# A nanobody against a probable Fe(2+)-trafficking protein

The target is a small bacterial protein, a probable Fe(2+)-trafficking protein. Its site combines helical surfaces with neighboring loops and mixes hydrophobic and charged side chains.

Target sequence: MARMVHCVKLGREAEGLEKPPLKGEVGKRIFENVSKDAWRMWLEHSKMLINEYRLDLISEAGQRIWMTELDKYFFSGGTEAAQPPPDYVAPKDKQE

Starting nanobody: EVQLVESGGGLVQAGGSLRLSCVASGITYGLFYMAWYRQPPGNERDWVATIFLGNTILADSVKGRFTVSRDNAKNTLYLQMNSLEPEDTATYYCWDQLDDIWGQGTLVTVSS

This is the structural model for those sequences.
């Protein structure tokens, strides 16, 4: 029987995850507030971030950025303070 | 073209040990967010372990008996299984959760 949650990303009742997707309190928060579909949306979004920021997901710095962006993606609706990125710099061309 | 290939399964007596390997090829994001699952005969696939952020999380049923490790240079995830019980009999799968790719599985049979 499918478990239902009020999905903070979709703004409605939707099928939740069967188990917390991550360890600890962040995993519990996702389990309670994020639907299966919204979690899949995050995973796709995170691939774009990995490519754009050139994240090294094996490193602690890359993982921390990934976790910070996860929190912003689901829970930044007016209460989340963004952390500054580390020394990751994406080059930007100057347009004239 | 991410592929995962599990190996190391076989027949072992209760109380014995096995080490499973999951070799990744074409992996895009590294062994960042991986899992082990198992499917006992005639049953649904059960979660065994998750590897995330350099941490491992084990299911309660295997805690203290199983250990997960990885060798990033070889793109290989390991599952060390000790003190095996007949209830551990299953096909074991690894899962790359970011790429959403599963291996084909390796069969572990634990005899009494």
């Amino acid at each position: 029987m499918a478990r239902m949650v009020h999905c903070v990303k979709l703004g409605r009742e939707a099928e939740g995850l069967e188990k917390p997707p991550l360890k600890g309190e962040v995993g519990k928060r996702i389990f309670e507030n994020v639907s299966k579909d919204a979690w899949r949306m995050w995973l796709e979004h995170s691939k774009m971030l990995i490519n754009e920021y050139r994240l090294d997901l094996i490193s602690e710095a890359g993982q921390r950025i990934w976790m910070t962006e996860l929190d912003k993606y689901f829970f930044s609706g007016g209460t989340e303070a963004a952390q500054p990125p580390p020394d990751y710099v994406a080059p930007k061309d100057k347009q004239e | 073209e991410v592929q995962l290939v599990e190996s190391g399964g076989g027949l072992v007596q209760a109380g014995g040990s096995l080490r499973l390997s999951c070799v990744a090829s074409g992996i895009t994001y590294g062994l960042f967010y991986m899992a082990w699952y198992r499917q006992p005969p005639g049953n649904e696939r059960d979660w065994v372990a998750t590897i995330f952020l350099g941490n491992t999380i084990l299911a309660d049923s295997v805690k203290g008996r199983f250990t997960v490790s990885r060798d990033n240079a070889k793109n290989t995830l390991y599952l060390q299984m000790n003190s095996l019980e007949p209830e551990d009999t299953a096909t074991y799968y690894c899962w790359d959760q970011l790429d959403d790719i599963w291996g084909q599985g390796t069969l572990v049979t634990v005899s009494s």

Every structure here is a model, and every verdict on binding is a prediction drawn from it, not a measurement. Numbering runs sequentially along each chain, without an antibody scheme. Each candidate changes the binder and is compared with the best design so far.

## Across the binding loops

What comes of phenylalanine in place of Tyr33, glutamine in place of Asn55, glutamate in place of Gln97 and methionine in place of Leu98?

Result: The set is computed to be strongly favorable and becomes the best design so far. In CDR1, residue 33 leaves the target's Pro21, Leu22 and Trp39 for its hydrophobic Leu57 and Trp66. In CDR2, Gln55 gains a hydrogen bond to the target's Lys23 backbone. In CDR3, Glu97 adds hydrogen bonds to the target's Trp39 and Arg40, and Met98 adds packing against its Lys47. No single change can claim the gain.

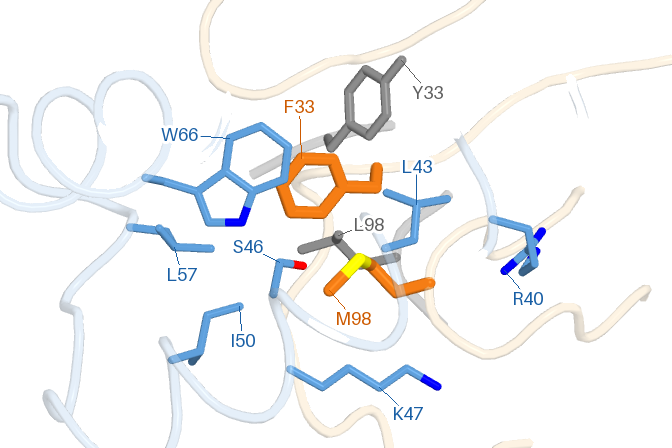
Methionine in place of Leu98 and phenylalanine in place of Tyr33 near target Leu43, Lys47, Leu57 and Trp66, with old side chains gray, new ones orange and target residues blue. The close-ups each come from a single predicted structure, whose polar contacts are dashed; the text counts only contacts that most of the models share.

## CDR2 and neighboring CDR1

Does serine in place of Thr56 matter?

Result: The change is computed to be neutral and is not kept. Either residue only grazes the target's Lys23, so threonine's methyl group seems to add little.

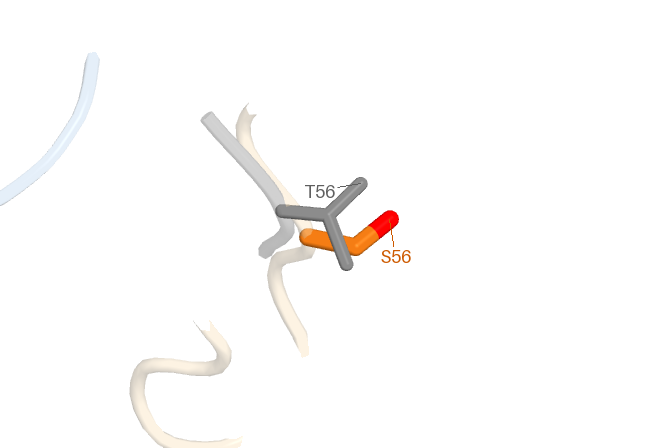
Serine in place of Thr56, with no target residue near enough to draw.

What about valine in place of Thr56 and glycine in place of Ile57?

Result: Predicted binding stays about level, and neither is adopted. Val56 still just brushes the target's Lys23, while Gly57 gives up packing on its Leu22 and Lys23. That packing appears dispensable, at least alongside Val56.

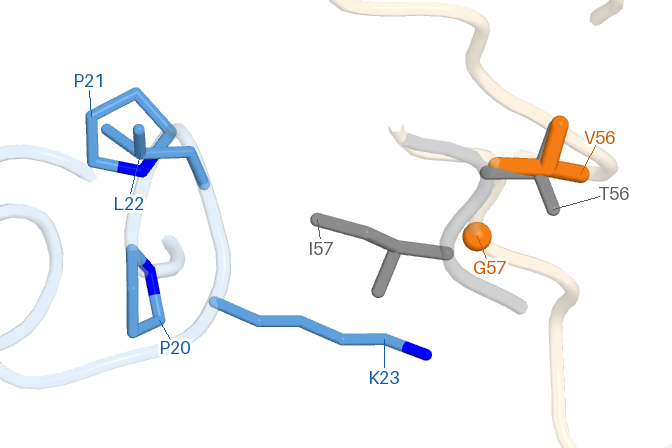
Glycine in place of Ile57 and valine in place of Thr56 near target Pro21, Leu22 and Lys23.

How does the binder fare with tyrosine in place of Phe32, tryptophan in place of Phe33, serine in place of Leu53 and phenylalanine in place of Ile57?

Result: This candidate is computed to be highly unfavorable and is dropped. The model cannot place it reliably, so its contacts are unknown. The binder's Phe32, Phe33 and Leu53 all lie against the target's Leu57, and reshaping them together may spoil that fit.

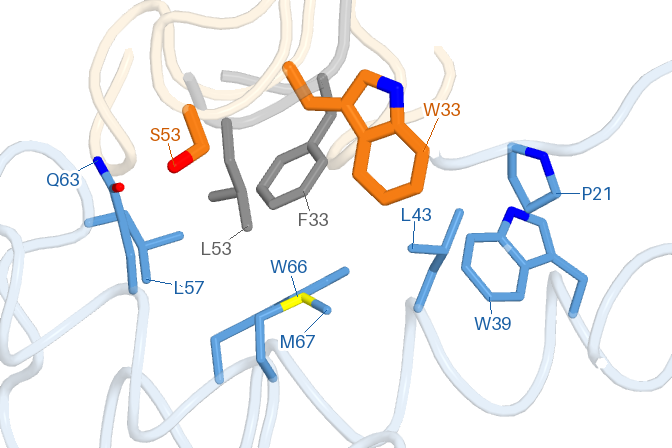
Serine in place of Leu53 and tryptophan in place of Phe33 near target Leu57, Gln63, Trp66 and Met67.

What does serine in place of Gly54 do?

Result: Computed to be favorable, it joins the best design so far. Glycine hardly reaches the target's Gln63, whereas serine hydrogen-bonds to it. A small polar side chain pairing with that amide is the likely benefit.

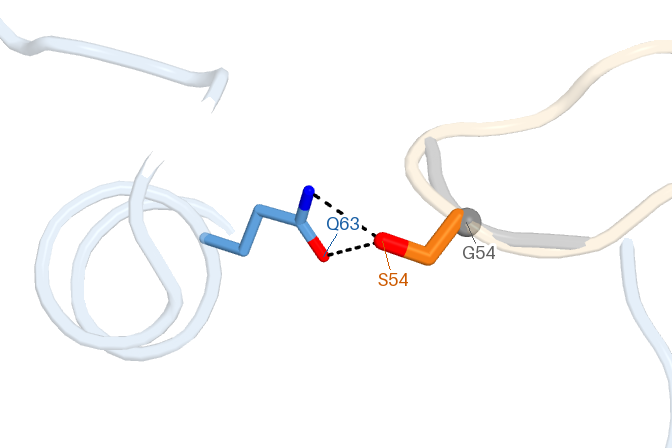
Serine in place of Gly54 beside target Gln63.

What follows from isoleucine in place of Phe32?

Result: The change is computed to be very unfavorable, so Phe32 stays. Isoleucine still touches the target's Leu57 but loses its Ile58, and the binder's Phe52 loses the target's Pro21. Hydrophobicity alone seems insufficient here without the ring's reach.

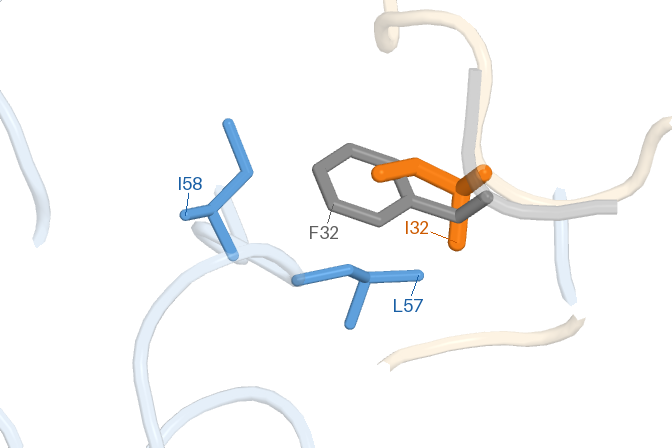
Isoleucine in place of Phe32 beside target Leu57 and Ile58.

What happens with threonine in place of Phe33, glutamate in place of Phe52, arginine in place of Thr56 and proline in place of Asp99?

Result: The combination is computed to be strongly unfavorable and is set aside. No dependable binding arrangement emerges. It removes rings that cover the target's Trp66, along with the aspartate that forms a salt bridge to its Lys47. Any of these losses could contribute.

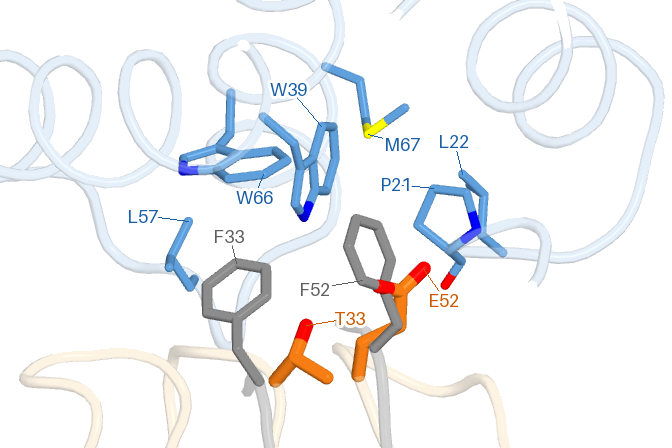
Glutamate in place of Phe52 and threonine in place of Phe33, overlaid on the earlier design's pose near target Leu22, Trp39, Leu57 and Trp66.

What is the effect of histidine in place of Thr56 and tyrosine in place of Leu58?

Result: The pair is computed to be favorable, and both are carried forward. His56 keeps the backbone hydrogen bond that Thr56 by now makes with the target's Lys23. The binder's residue 58 has no lasting target contact before or after. The contacts do not explain the gain.

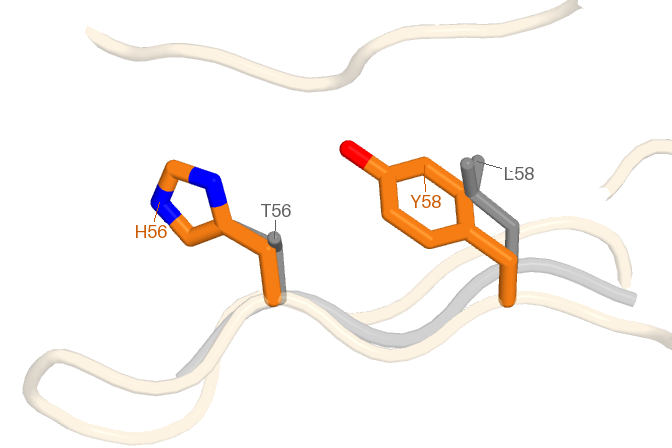
Histidine in place of Thr56 and tyrosine in place of Leu58, with no target residue within drawing range.

## The hydrophobic center and its rim

What comes of asparagine in place of Phe33, valine in place of Phe52, asparagine in place of Ser54 and aspartate in place of Gln55?

Result: Together they are computed to be very unfavorable, and none is kept. Asn33 loses steady contact with the target. Val52 retains the target's Leu22 but not its Pro21, Trp39 or Trp66. Asn54 preserves the hydrogen bond to the target's Gln63, while Asp55 loses the one to its Lys23. Lost aromatic packing is a plausible cause.

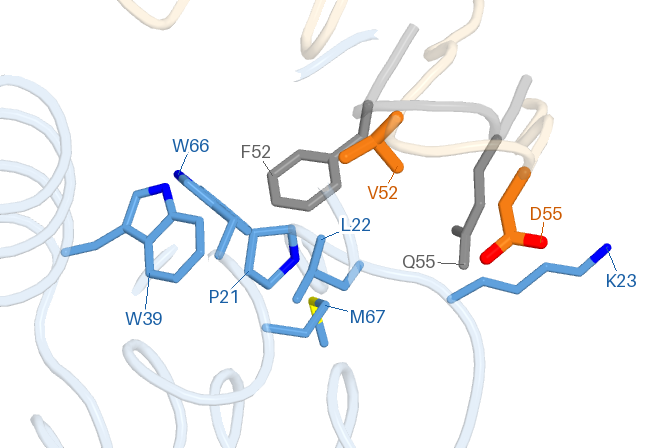
Valine in place of Phe52 and aspartate in place of Gln55 near target Leu22, Lys23, Trp39 and Trp66.

How about tryptophan in place of Phe52 and aspartate in place of Ser54?

Result: This pair is computed to be markedly unfavorable and is discarded. Trp52 reaches the target's Met67 and Leu70 but leaves its Pro21, and the binder's Leu53 loses the target's Trp66. Asp54 still bonds to the target's Gln63. The larger ring may displace its neighbors, or the new charge may be costly.

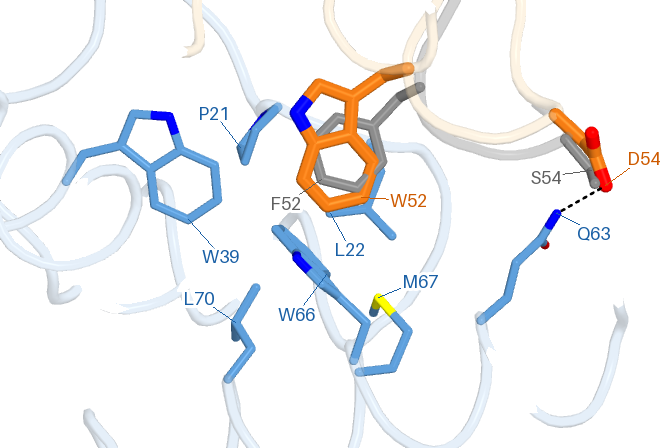
Tryptophan in place of Phe52 and aspartate in place of Ser54 near target Pro21, Gln63, Trp66 and Leu70.

What does phenylalanine do in place of both Leu53 and Met98?

Result: A strongly unfavorable effect is computed, so neither is retained. Phe53 keeps leucine's partners, and Phe98 adds the target's Ile50. However, the binder's Ser54 loses its bond to the target's Gln63, and Phe52 shifts from the target's Pro21 to its Met67. Added bulk may disturb the surrounding fit.

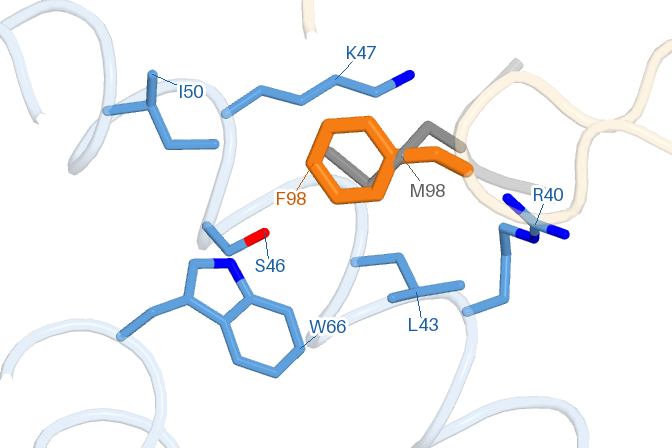
Phenylalanine in place of Met98 near target Leu43, Lys47 and Ile50.

What happens with valine in place of Phe52, glutamate in place of both Gln55 and Ile57, and leucine in place of Met98?

Result: The candidate is computed to be highly unfavorable and goes no further. Val52 only skims the target's Pro21 and Leu22. Glu55 trades a hydrogen bond for a salt bridge with the target's Lys23, Glu57 loses the target's Leu22, and Leu98 loses its backbone bond to the target's Lys47. The new charge pair apparently cannot offset these losses.

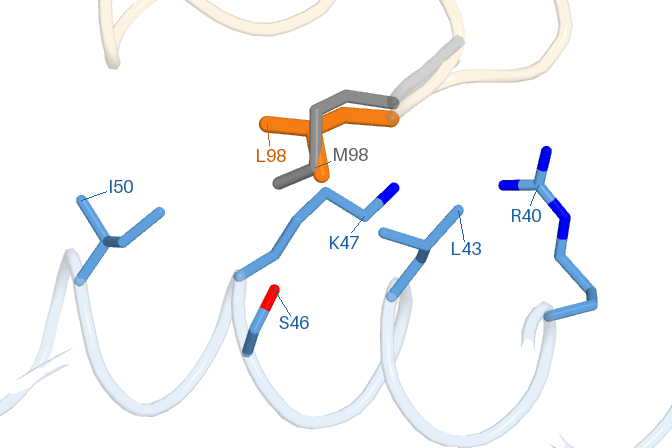
Leucine in place of Met98 near target Arg40, Leu43 and Lys47.

## CDR1 and the adjoining CDR2

How do asparagine in place of Phe33 and threonine in place of His56 fare?

Result: They are computed to be very unfavorable and are left behind. Thr56 keeps the backbone bond to the target's Lys23. Asn33 only grazes the target's Leu43 and Trp66, and both it and the binder's Leu53 lose the target's Leu57. The missing ring is the likelier cause, though the changes are not separated.

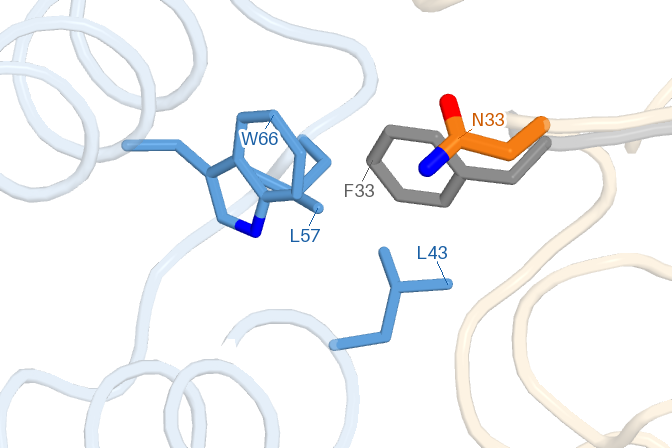
Asparagine in place of Phe33 near target Leu43, Leu57 and Trp66.

Does aspartate in place of Tyr29 make a difference?

Result: It is computed to be roughly neutral, and Tyr29 remains. Packing against the target's Lys47 and Ile50 disappears, while the binder's Asp100 picks up the target's Arg40. The tyrosine's contacts seem either minor or replaceable.

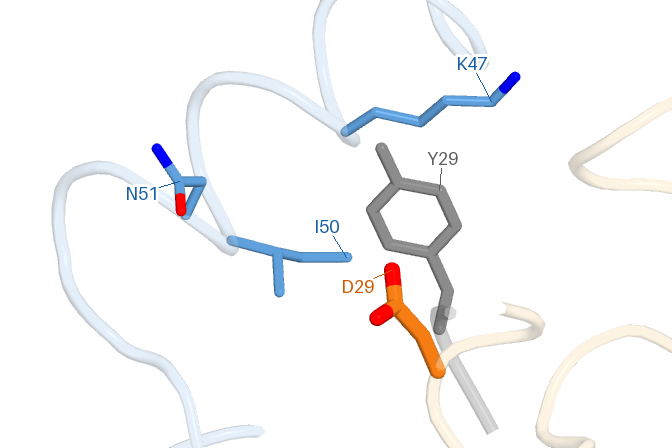
Aspartate in place of Tyr29 near target Lys47, Ile50 and Asn51.

What about glutamate in place of Phe33?

Result: On its own, this change is computed to be strongly unfavorable, so Phe33 stays. Glutamate loses the target's Leu57 and scarcely touches its Trp66. The binder's Phe32, Phe52 and Leu53 also lose contacts. A charged group probably suits this hydrophobic patch poorly, and the ring may help seat its neighbors.

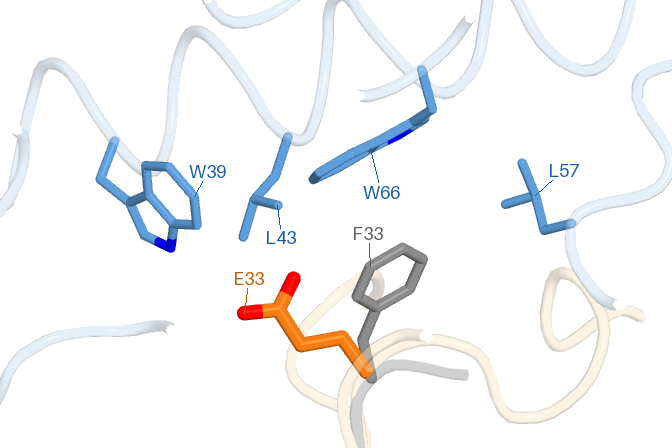
Glutamate in place of Phe33 near target Trp39, Leu43, Leu57 and Trp66.

What does alanine in place of Leu53 do?

Result: Computed to be highly unfavorable, it is not adopted. Alanine keeps the target's Gln63 but cannot reach its Leu57, Trp66 or Met67. The binder's Phe32, Phe33 and Phe52 all shift partners, apparently without making up for the lost leucine.

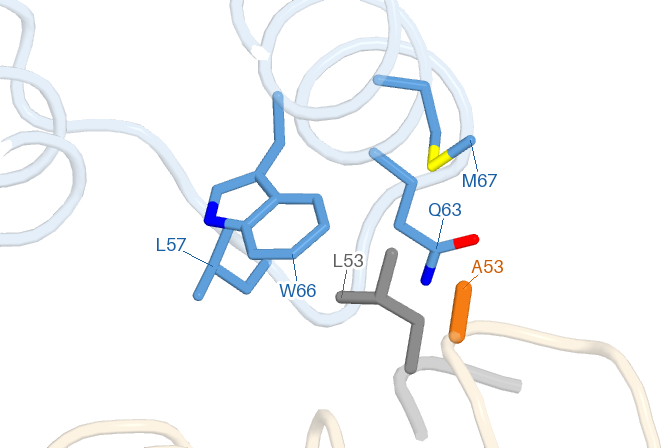
Alanine in place of Leu53 near target Leu57, Gln63, Trp66 and Met67.

## The whole interface

The best design overall carries Phe33, Ser54, Gln55, His56, Tyr58, Glu97 and Met98. It is predicted to bind far better than the start, with a confidently modeled interface.

Final nanobody: EVQLVESGGGLVQAGGSLRLSCVASGITYGLFFMAWYRQPPGNERDWVATIFLSQHIYADSVKGRFTVSRDNAKNTLYLQMNSLEPEDTATYYCWDEMDDIWGQGTLVTVSS

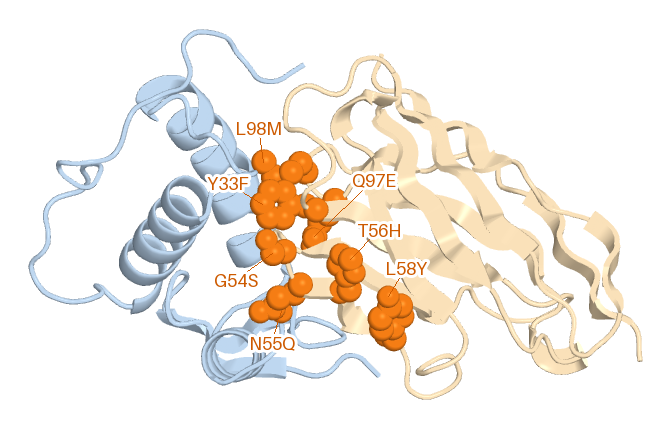
The final complex, with the target pale blue, the binder pale orange and side chains that differ from the start as orange spheres.

The predictions favor a closely fitted hydrophobic cluster over the target's Leu57, Ile58 and Trp66, extending to its Pro21, Leu22 and Trp39. On the binder, that means phenylalanine at 32 and 33 and leucine at 53, each supported by a single change. Phenylalanine at 52 is also favored, though its replacements are only tested with other changes.

Around this cluster, the predictions favor the binder's Ser54 bonding to the target's Gln63. The binder's Gln55, Glu97 and Met98 are favored as part of a group, and His56 and Tyr58 as a pair. Its Asp99 supplies a salt bridge to the target's Lys47, while its positions 29 and 57 look more tolerant.

The predictions argue against shrinking the cluster's side chains or putting polar or charged groups among them. Larger rings at binder positions 33, 52, 53 and 98 also appear only in unfavorable combinations, even when they touch more of the target.